# Nanobody substitutions against a Hyphomicrobiales surface antigen domain

A tryptophan lies on a β-strand of the target, a surface antigen domain-containing protein from Hyphomicrobiales, with a glutamate beside it on the same face. The nanobody variants reviewed here address that sheet and its neighboring loops. All structures are modeled, so every effect on binding is a prediction rather than a measurement.

Target sequence: MSDDDQLVTGSLKPQPVALSVPTGDAPQGIATTDWAQAKVALDQALKSRDTGASMPWQNTITGARGTSTPLGALKDNGCRDFRIGVVDSTGEHWVQGEACRDGKGTTLSQVRVLGRA

Starting nanobody: EVQLLESGGGEVQPGGSLRLSCAASGFSFREANNSWYRQAPGKQREWVSVIMTDGATFYAESVKGRFTISRDNAKNTLYLQMSSLRAEDTAVYYCTSIDFGPSISEPSGLYWGQGTLVTVKP

This is the structural model for those sequences.
């Protein structure tokens, strides 16, 4: 038996997250209910025709607040980049990734948490 | 070249006040989130406050009601007004900024100042 299982502690890297209106797996360090609010706001921002469609959100239960912002134009693969900011009691957290919409909702992929040292 | 230069630290008595400043250059200050962090000797770095690009402000519970973050976009300067200082506020205070890149595939510019020491005598 090895006290170092040589199993990799997870590297932070983008991973696909299926986004529907209900909650899904939250990025590390972000509360599940905060992430749910952020995803609802992102979906609303993706439906907006305005180029400045940053959608604020808040979770009055946890006190967290943030913004969900699509970035740039629709890409060749039919998706848009996004940025989500979360400010909670531990500080500010920033998440970037790719959001793709189909007839049923929004799927997130390449989700990355930006580090704060 | 990006620079964040803190000033205003010093020694004060409990209950006193200090105002920290952070002069910024080399990036689009008004388009960034600006924060204060602090680190006491031998302890982990602790988030203190943030002012977001839209002007919204947030504070750690330990400083809420005593500290006020603000900024002057014309002077590219971030401020932290500290009052009702306590011994546990003794730390090196760091100014930080997030300057997002042009696309998500590029790393964000996460900048830190050199820090300014605040000492609250017990």
């Amino acid at each position: 038996m090895s006290d170092d299982d040589q199993l990799v502690t997870g590297s932070l890297k983008p991973q696909p997250v299926a986004l529907s209106v209900p909650t899904g797996d939250a990025p590390q360090g972000i509360a599940t209910t905060d992430w749910a609010q952020a995803k609802v706001a992102l979906d609303q921002a993706l439906k907006s025709r305005d180029t400045g469609a940053s959608m604020p959100w808040q979770n009055t239960i946890t006190g967290a607040r943030g913004t969900s912002t699509p970035l740039g134009a629709l890409k060749d693969n039919g998706c848009r980049d996004f940025r989500i900011g979360v400010v909670d009691s531990t500080g500010e957290h920033w998440v970037q990734g790719e959001a793709c919409r189909d007839g049923k909702g929004t799927t997130l992929s390449q989700v990355r948490v930006l580090g704060r040292a | 070249e990006v620079q964040l230069l803190e000033s205003g630290g010093g020694e004060v008595q409990p209950g006193g006040s200090l105002r920290l400043s952070c002069a910024a250059s080399g990036f689009s200050f008004r388009e960034a989130n600006n924060s204060w962090y602090r680190q006491a000797p031998g302890k982990q770095r602790e988030w203190v406050s943030v002012i977001m690009t839209d002007g919204a402000t947030f504070y750690a519970e330990s400083v809420k009601g005593r500290f006020t973050i603000s900024r002057d976009n014309a002077k590219n300067t971030l401020y932290l007004q500290m009052s009702s200082l306590r011994a546990e506020d003794t730390a090196v205070y760091y100014c930080t900024s997030i300057d997002f890149g042009p696309s998500i595939s590029e790393p964000s510019g996460l900048y830190w100042g050199q820090g300014t020491l605040v000492t609250v005598k017990p």

Initially, binder Asn33, Met52, Ile98 and Phe100 surround the target's tryptophan, Trp94, while binder Ser35 hydrogen-bonds to the glutamate, Glu92. Each step is compared with the parent sequence, meaning the best design so far.

## 1. Val50Ile

Val50Ile, in CDR2, leaves predicted binding about the same. Valine only grazes target Val87 and Glu92, whereas isoleucine rests against Glu92. The extra carbon brings no evident benefit, and valine stays.

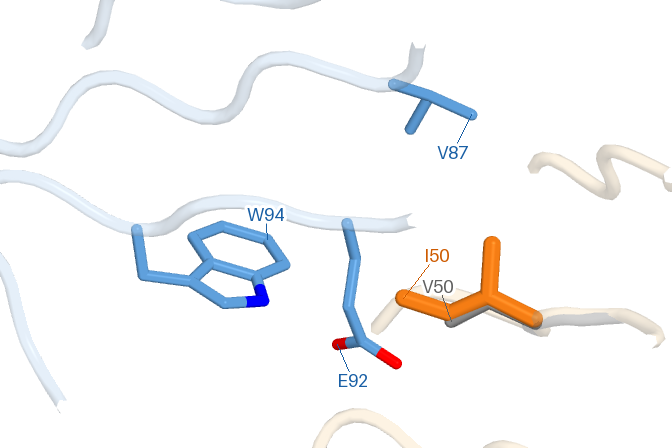
Val50Ile near target Val87, Glu92 and Trp94, with the old side chain gray, the new one orange and target residues blue. In every panel, a dashed line is a polar contact in that particular model; the text counts only contacts that most of the models share.

## 2. Ile104Glu

The CDR3 substitution Ile104Glu is expected to hurt. Isoleucine lies against target Asp81, Gln96 and Gly97, while the variant cannot be placed reliably. Glutamate plausibly sacrifices nonpolar packing and brings a negative charge close to Asp81.

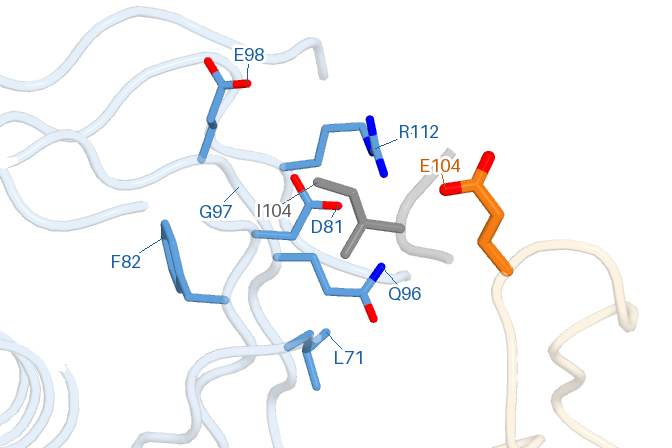
Ile104Glu overlaid on the parent's pose, near target Asp81, Gln96 and Gly97.

## 3. Val50Tyr

Val50Tyr comes out behind in the prediction. Valine fits beside target Val87 and Glu92, but tyrosine yields no dependable binding arrangement. Its long, rigid side chain may exceed the space available.

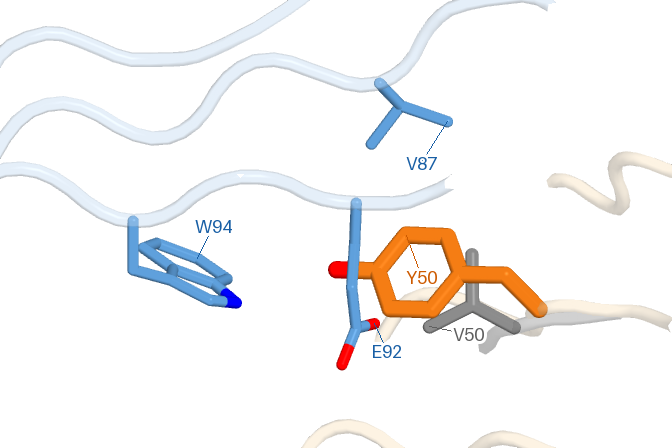
Val50Tyr with target Val87, Glu92 and Trp94.

## 4. Val50His

The calculation is essentially indifferent to Val50His. Histidine settles against target Val87 and Glu92, which valine merely brushes. A smaller ring than tyrosine's apparently fits, but the parent sequence keeps valine.

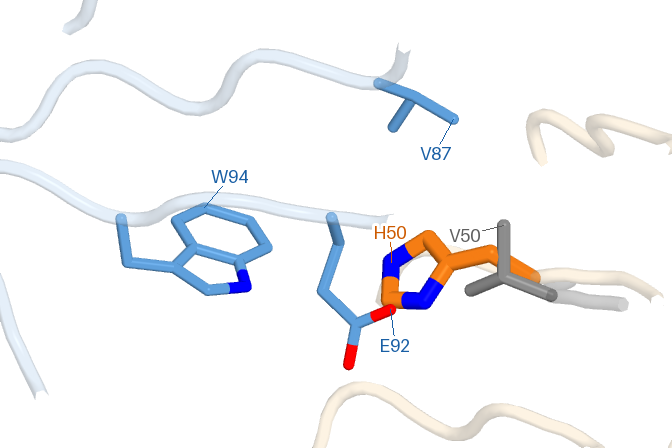
Val50His with target Val87, Glu92 and Trp94.

## 5. Asn33Phe and Met52Phe

Together, Asn33Phe in CDR1 and Met52Phe in CDR2 are disfavored by the calculation. Both original residues touch target Trp94, and the variant's placement is uncertain. Two added rings may crowd the tryptophan, though neither substitution can be blamed individually.

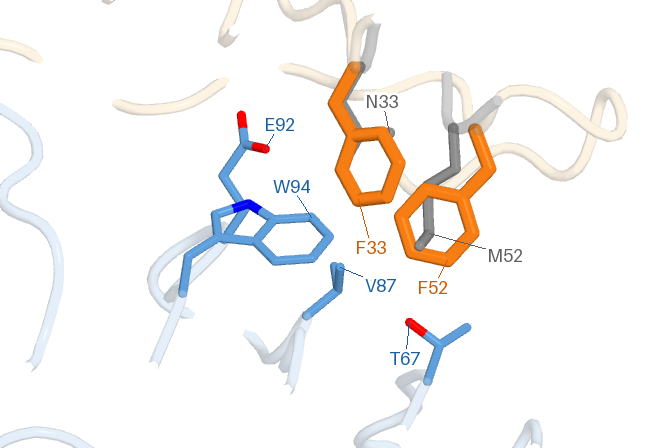
Asn33Phe and Met52Phe overlaid on the parent's pose, near target Thr67, Val87, Glu92 and Trp94.

## 6. Ser35Ala

Ser35Ala, in CDR1, is expected to hurt binding. It removes the hydroxyl that bonds to target Glu92, and the model no longer finds a convincing complex. Since the side chains otherwise match, that hydrogen bond probably matters.

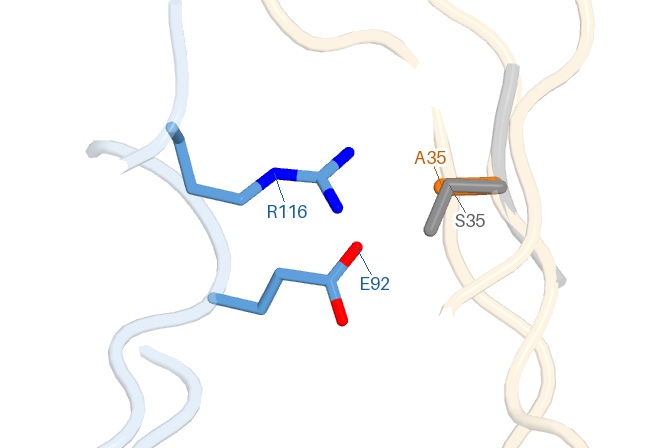
Ser35Ala overlaid on the parent's pose, near target Glu92 and Arg116.

## 7. Ala56His and Ile98Arg

Ala56His in CDR2 and Ile98Arg in CDR3 come out far ahead in the prediction, and both enter the parent sequence. Arginine keeps isoleucine's contact with target Trp94, adds Leu114 and hydrogen-bonds to the Gly115 backbone. Histidine lightly touches target Thr67, whereas alanine has no consistent partner. Hydrogen bonds also appear from binder Trp47 to target Glu92 and from binder Asp54 to target Ser54.

Arginine's hydrocarbon stem and polar tip seem suited to a nonpolar patch edged by exposed backbone, but the credit belongs to the pair.

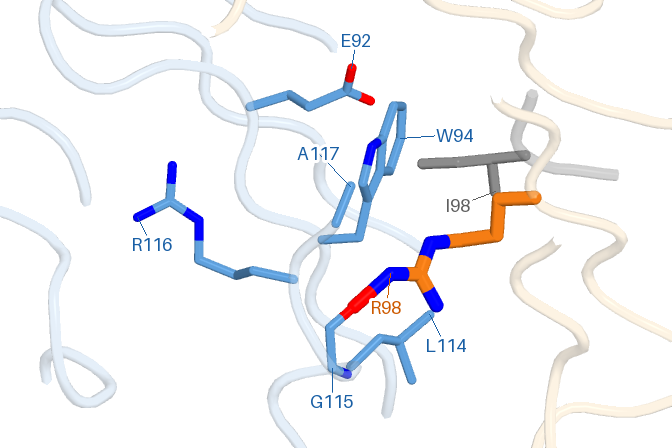
Ile98Arg with target Trp94, Leu114 and Gly115.

## 8. Asn33Val

Asn33Val draws level in the prediction and is not retained. Valine leans on target Trp94 just as asparagine does, suggesting that this contact does not require an amide.

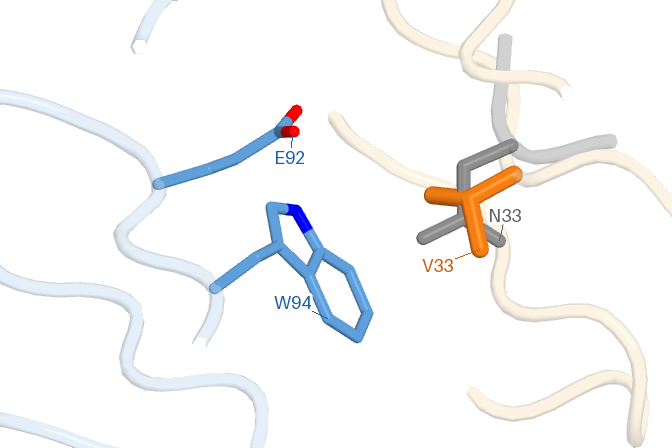
Asn33Val with target Glu92 and Trp94.

## 9. Asp54Lys

Reversing a CDR2 charge with Asp54Lys makes little computed difference, so aspartate stays. Its hydrogen bond to target Ser54 gives way to simple packing by lysine. Neither that bond nor the negative charge appears essential.

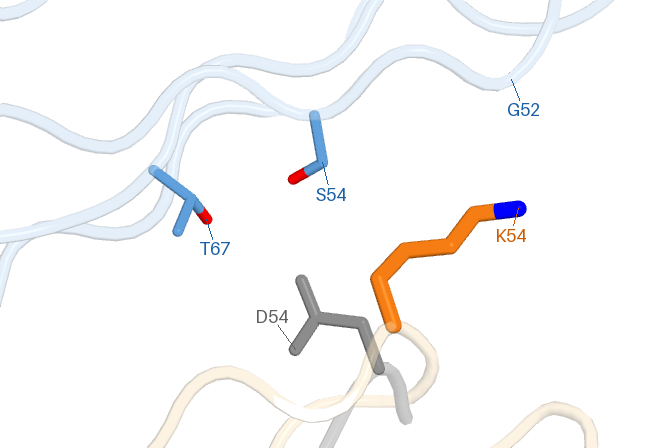
Asp54Lys with target Gly52, Ser54 and Thr67.

## 10. Arg98Trp and Phe100Leu

The calculation disfavors the CDR3 pair Arg98Trp and Phe100Leu. Tryptophan spreads across target Glu92, Trp94 and Leu114 through Ala117, but lacks arginine's bond to Gly115. Leucine keeps target Arg83 and Trp94 while losing Leu114.

The binder backbone gains hydrogen bonds to target Arg65 and Arg83, yet binder Trp47 and Val50 disengage from target Glu92. The new contacts apparently fail to replace the old, and either substitution could be responsible.

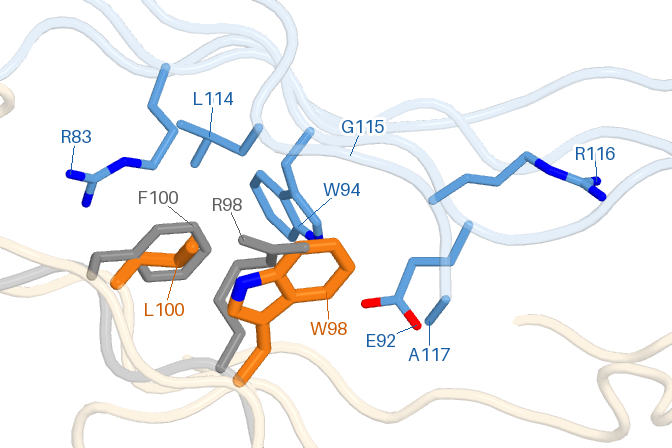
Arg98Trp and Phe100Leu with target Arg83, Trp94, Leu114 and Gly115.

## 11. Val50Tyr and Phe100Trp

Combining Val50Tyr with Phe100Trp is expected to hurt severely. In the parent sequence, valine meets target Glu92 and phenylalanine sits among target Arg83, Trp94 and Leu114. Enlarging both leaves no trustworthy pose, perhaps through crowding. Tyrosine alone is unfavorable in step 3, so tryptophan's share is unclear.

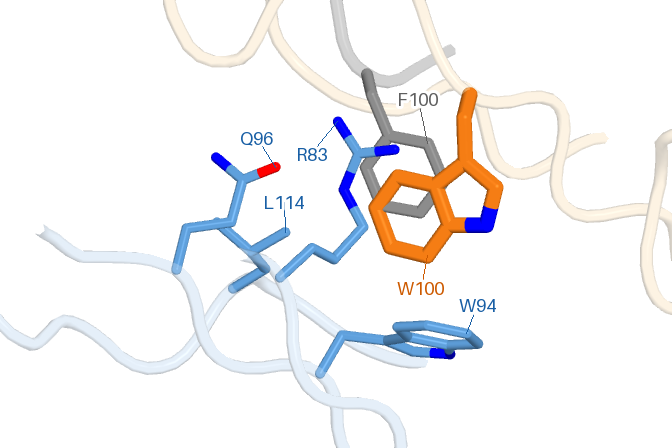
Phe100Trp with target Arg83, Trp94, Gln96 and Leu114.

## 12. Asn33Glu and Leu110Thr

Asn33Glu, paired with Leu110Thr in CDR3, falls behind in the prediction. The positions still touch target Trp94 and Ala117 respectively, so contacts do not explain the result. An acid near target Glu92 and a loss of nonpolar surface are both possible causes.

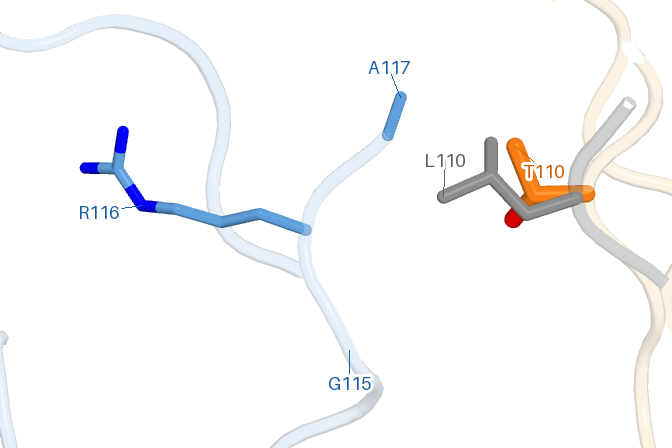
Leu110Thr with target Gly115, Arg116 and Ala117.

## 13. Leu110Trp

Leu110Trp is disfavored by the calculation. Leucine contacts target Ala117, while tryptophan also covers Gly115 and Arg116, and binder Tyr37 gains a hydrogen bond to target Glu92. These additions leave the setback unexplained, although the loop may accommodate a rigid ring poorly.

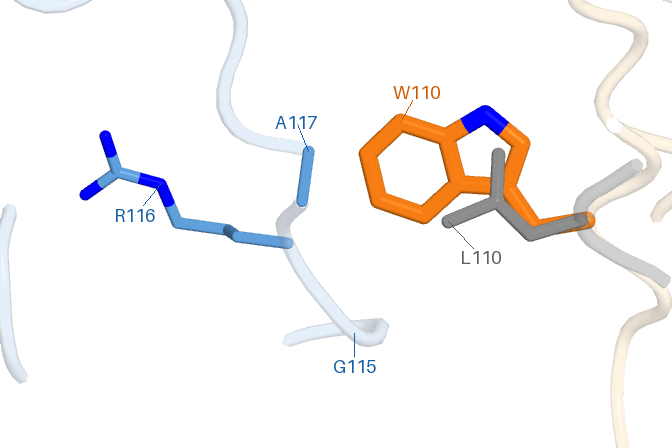
Leu110Trp with target Gly115, Arg116 and Ala117.

## 14. Leu110Asn

The prediction puts Leu110Asn far behind. Leucine's packing against target Ala117 becomes glancing contact along Gly115 to Ala117. Binder Trp47 and Val50 lose target Glu92, though the binder's Gly101 backbone gains a bond to target Arg83. With the threonine and tryptophan variants, this suggests a preference for a medium-sized aliphatic side chain.

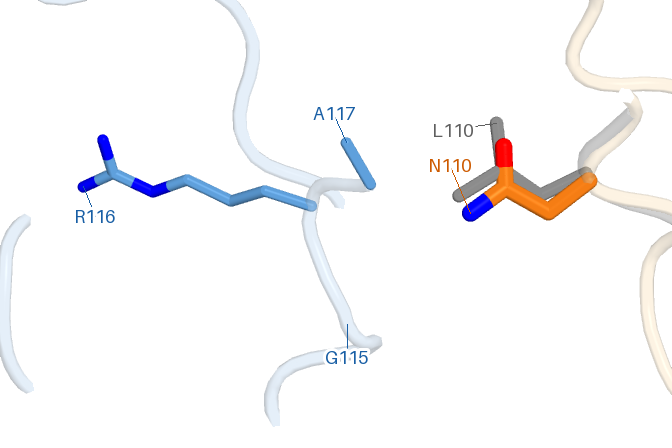
Leu110Asn with target Gly115, Arg116 and Ala117, the parent overlaid on the new pose.

## 15. Ser35Asp and Tyr59Pro

Ser35Asp with the CDR2 substitution Tyr59Pro is strongly disfavored by the calculation. Aspartate replaces serine's hydrogen bond with a like charge beside target Glu92, and binder Trp47 loses its hold on that glutamate. Neither residue at binder position 59 contacts the target consistently. Repulsion is a likely cause, but proline could also distort the binder's backbone.

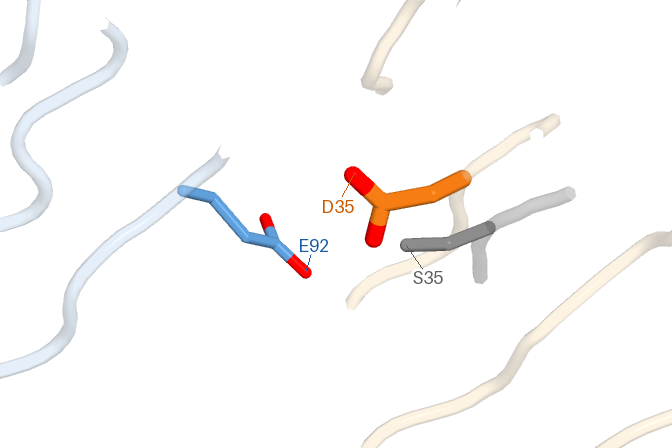
Ser35Asp with target Glu92.

## 16. Asn33Ser

Asn33Ser is expected to help and joins the parent sequence. Serine preserves the contact with target Trp94, binder Met52 now reaches target Gly85, and binder Trp47 gives up its hydrogen bond to target Glu92. As the smallest residue tried here, serine may let its neighbors settle more comfortably against the sheet.

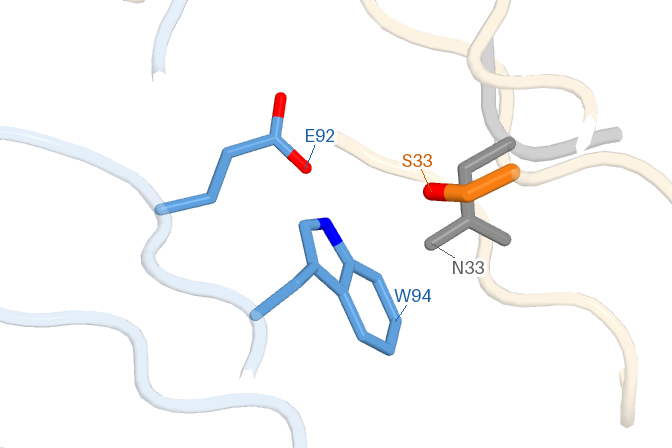
Asn33Ser with target Glu92 and Trp94.

## 17. His56Ile

His56Ile is roughly neutral in the calculation, and histidine stays. By now histidine rests on target Pro56 and Thr67. Isoleucine keeps only Thr67, and binder Met52 loses target Gly85, so these lost contacts seem dispensable.

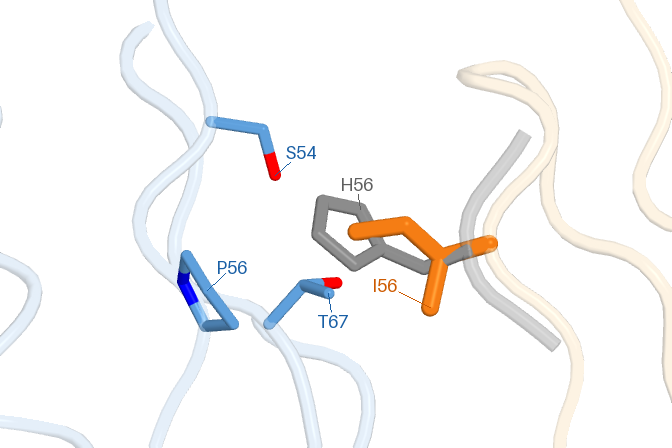
His56Ile with target Ser54, Pro56 and Thr67.

## 18. Ser35Arg

Ser35Arg comes out far behind in the prediction. Arginine replaces serine's hydrogen bond with a salt bridge to target Glu92, and binder Ser33 gains a hydrogen bond to the same residue. These attractive contacts do not account for the outcome. Fitting so large a charged group into serine's space may cost more than the pairing returns.

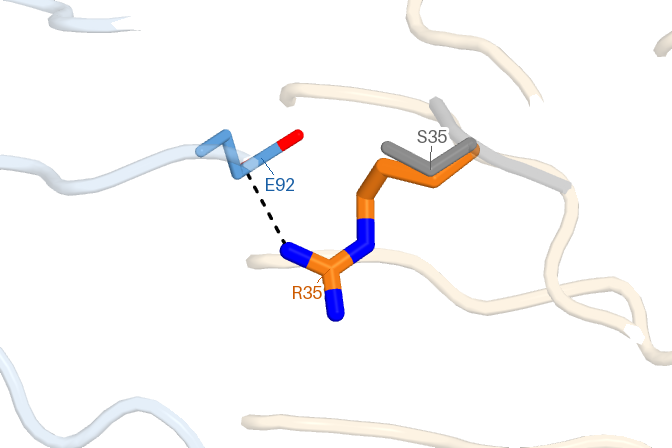
Ser35Arg with target Glu92.

## 19. Asp54Gly

The calculation favors Asp54Gly, which is carried forward. Glycine surrenders aspartate's hydrogen bond and only skims target Ser54. Meanwhile, binder His56 reaches that serine, binder Met52 meets target Gly66, and binder Ser33 hydrogen-bonds to target Glu92. Because lysine is neutral in the prediction here, the benefit may come from glycine's small size or backbone freedom rather than removal of the acid.

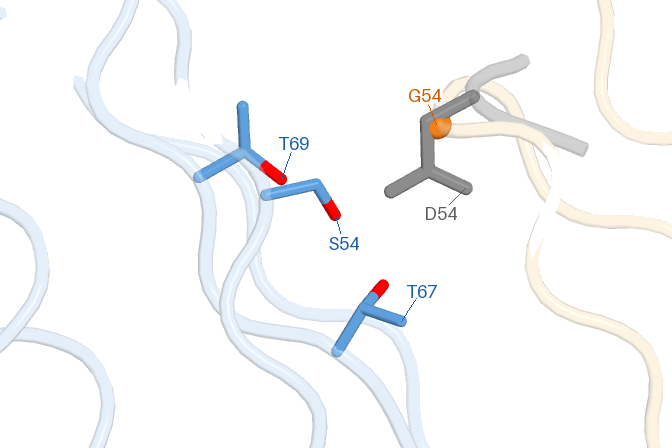
Asp54Gly with target Ser54, Thr67 and Thr69.

## The resulting design and the target's preferences

The best design carries Asn33Ser, Asp54Gly, Ala56His and Ile98Arg. It comes out far ahead of the start in the prediction, with a confidently modeled interface.

Final nanobody: EVQLLESGGGEVQPGGSLRLSCAASGFSFREASNSWYRQAPGKQREWVSVIMTGGHTFYAESVKGRFTISRDNAKNTLYLQMSSLRAEDTAVYYCTSRDFGPSISEPSGLYWGQGTLVTVKP

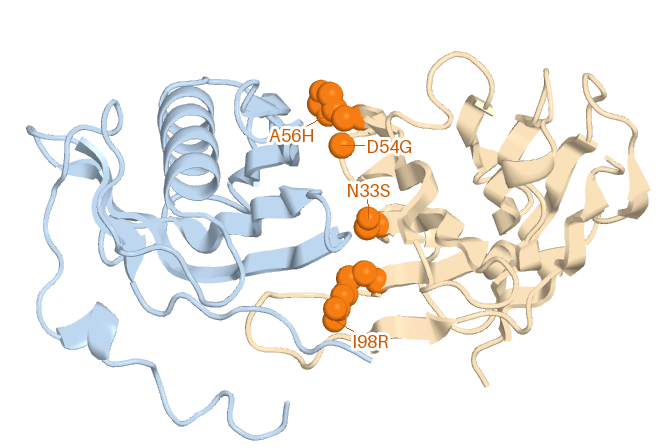
The final complex, with the target pale blue, the binder pale orange and side chains that differ from the start as orange spheres.

Around target Glu92 and Trp94, the predictions favor small hydroxyl-bearing side chains at binder positions 33 and 35. Along the target's terminal loop, they favor binder Leu110 for aliphatic packing and Arg98, introduced together with His56, for reaching the backbone. Binder Phe100 and Ile104 supply nonpolar contacts across the sheet, although Phe100 is never varied alone.

In CDR2, glycine is preferred at position 54, while position 50 tolerates valine, isoleucine or histidine, and position 56 histidine or isoleucine. Binder Met52 spans target Gly66, Thr67, Gly85 and Trp94. The binder's aromatic Tyr37, Trp47, Phe58 and Trp112 also line the interface but remain untested.

The predictions argue against alanine or either charge at binder position 35, tyrosine at 50, glutamate at 104, asparagine or tryptophan at 110, and paired phenylalanines at 33 and 52. Overall, they favor side chains matched to the available space over those that simply touch more of the target.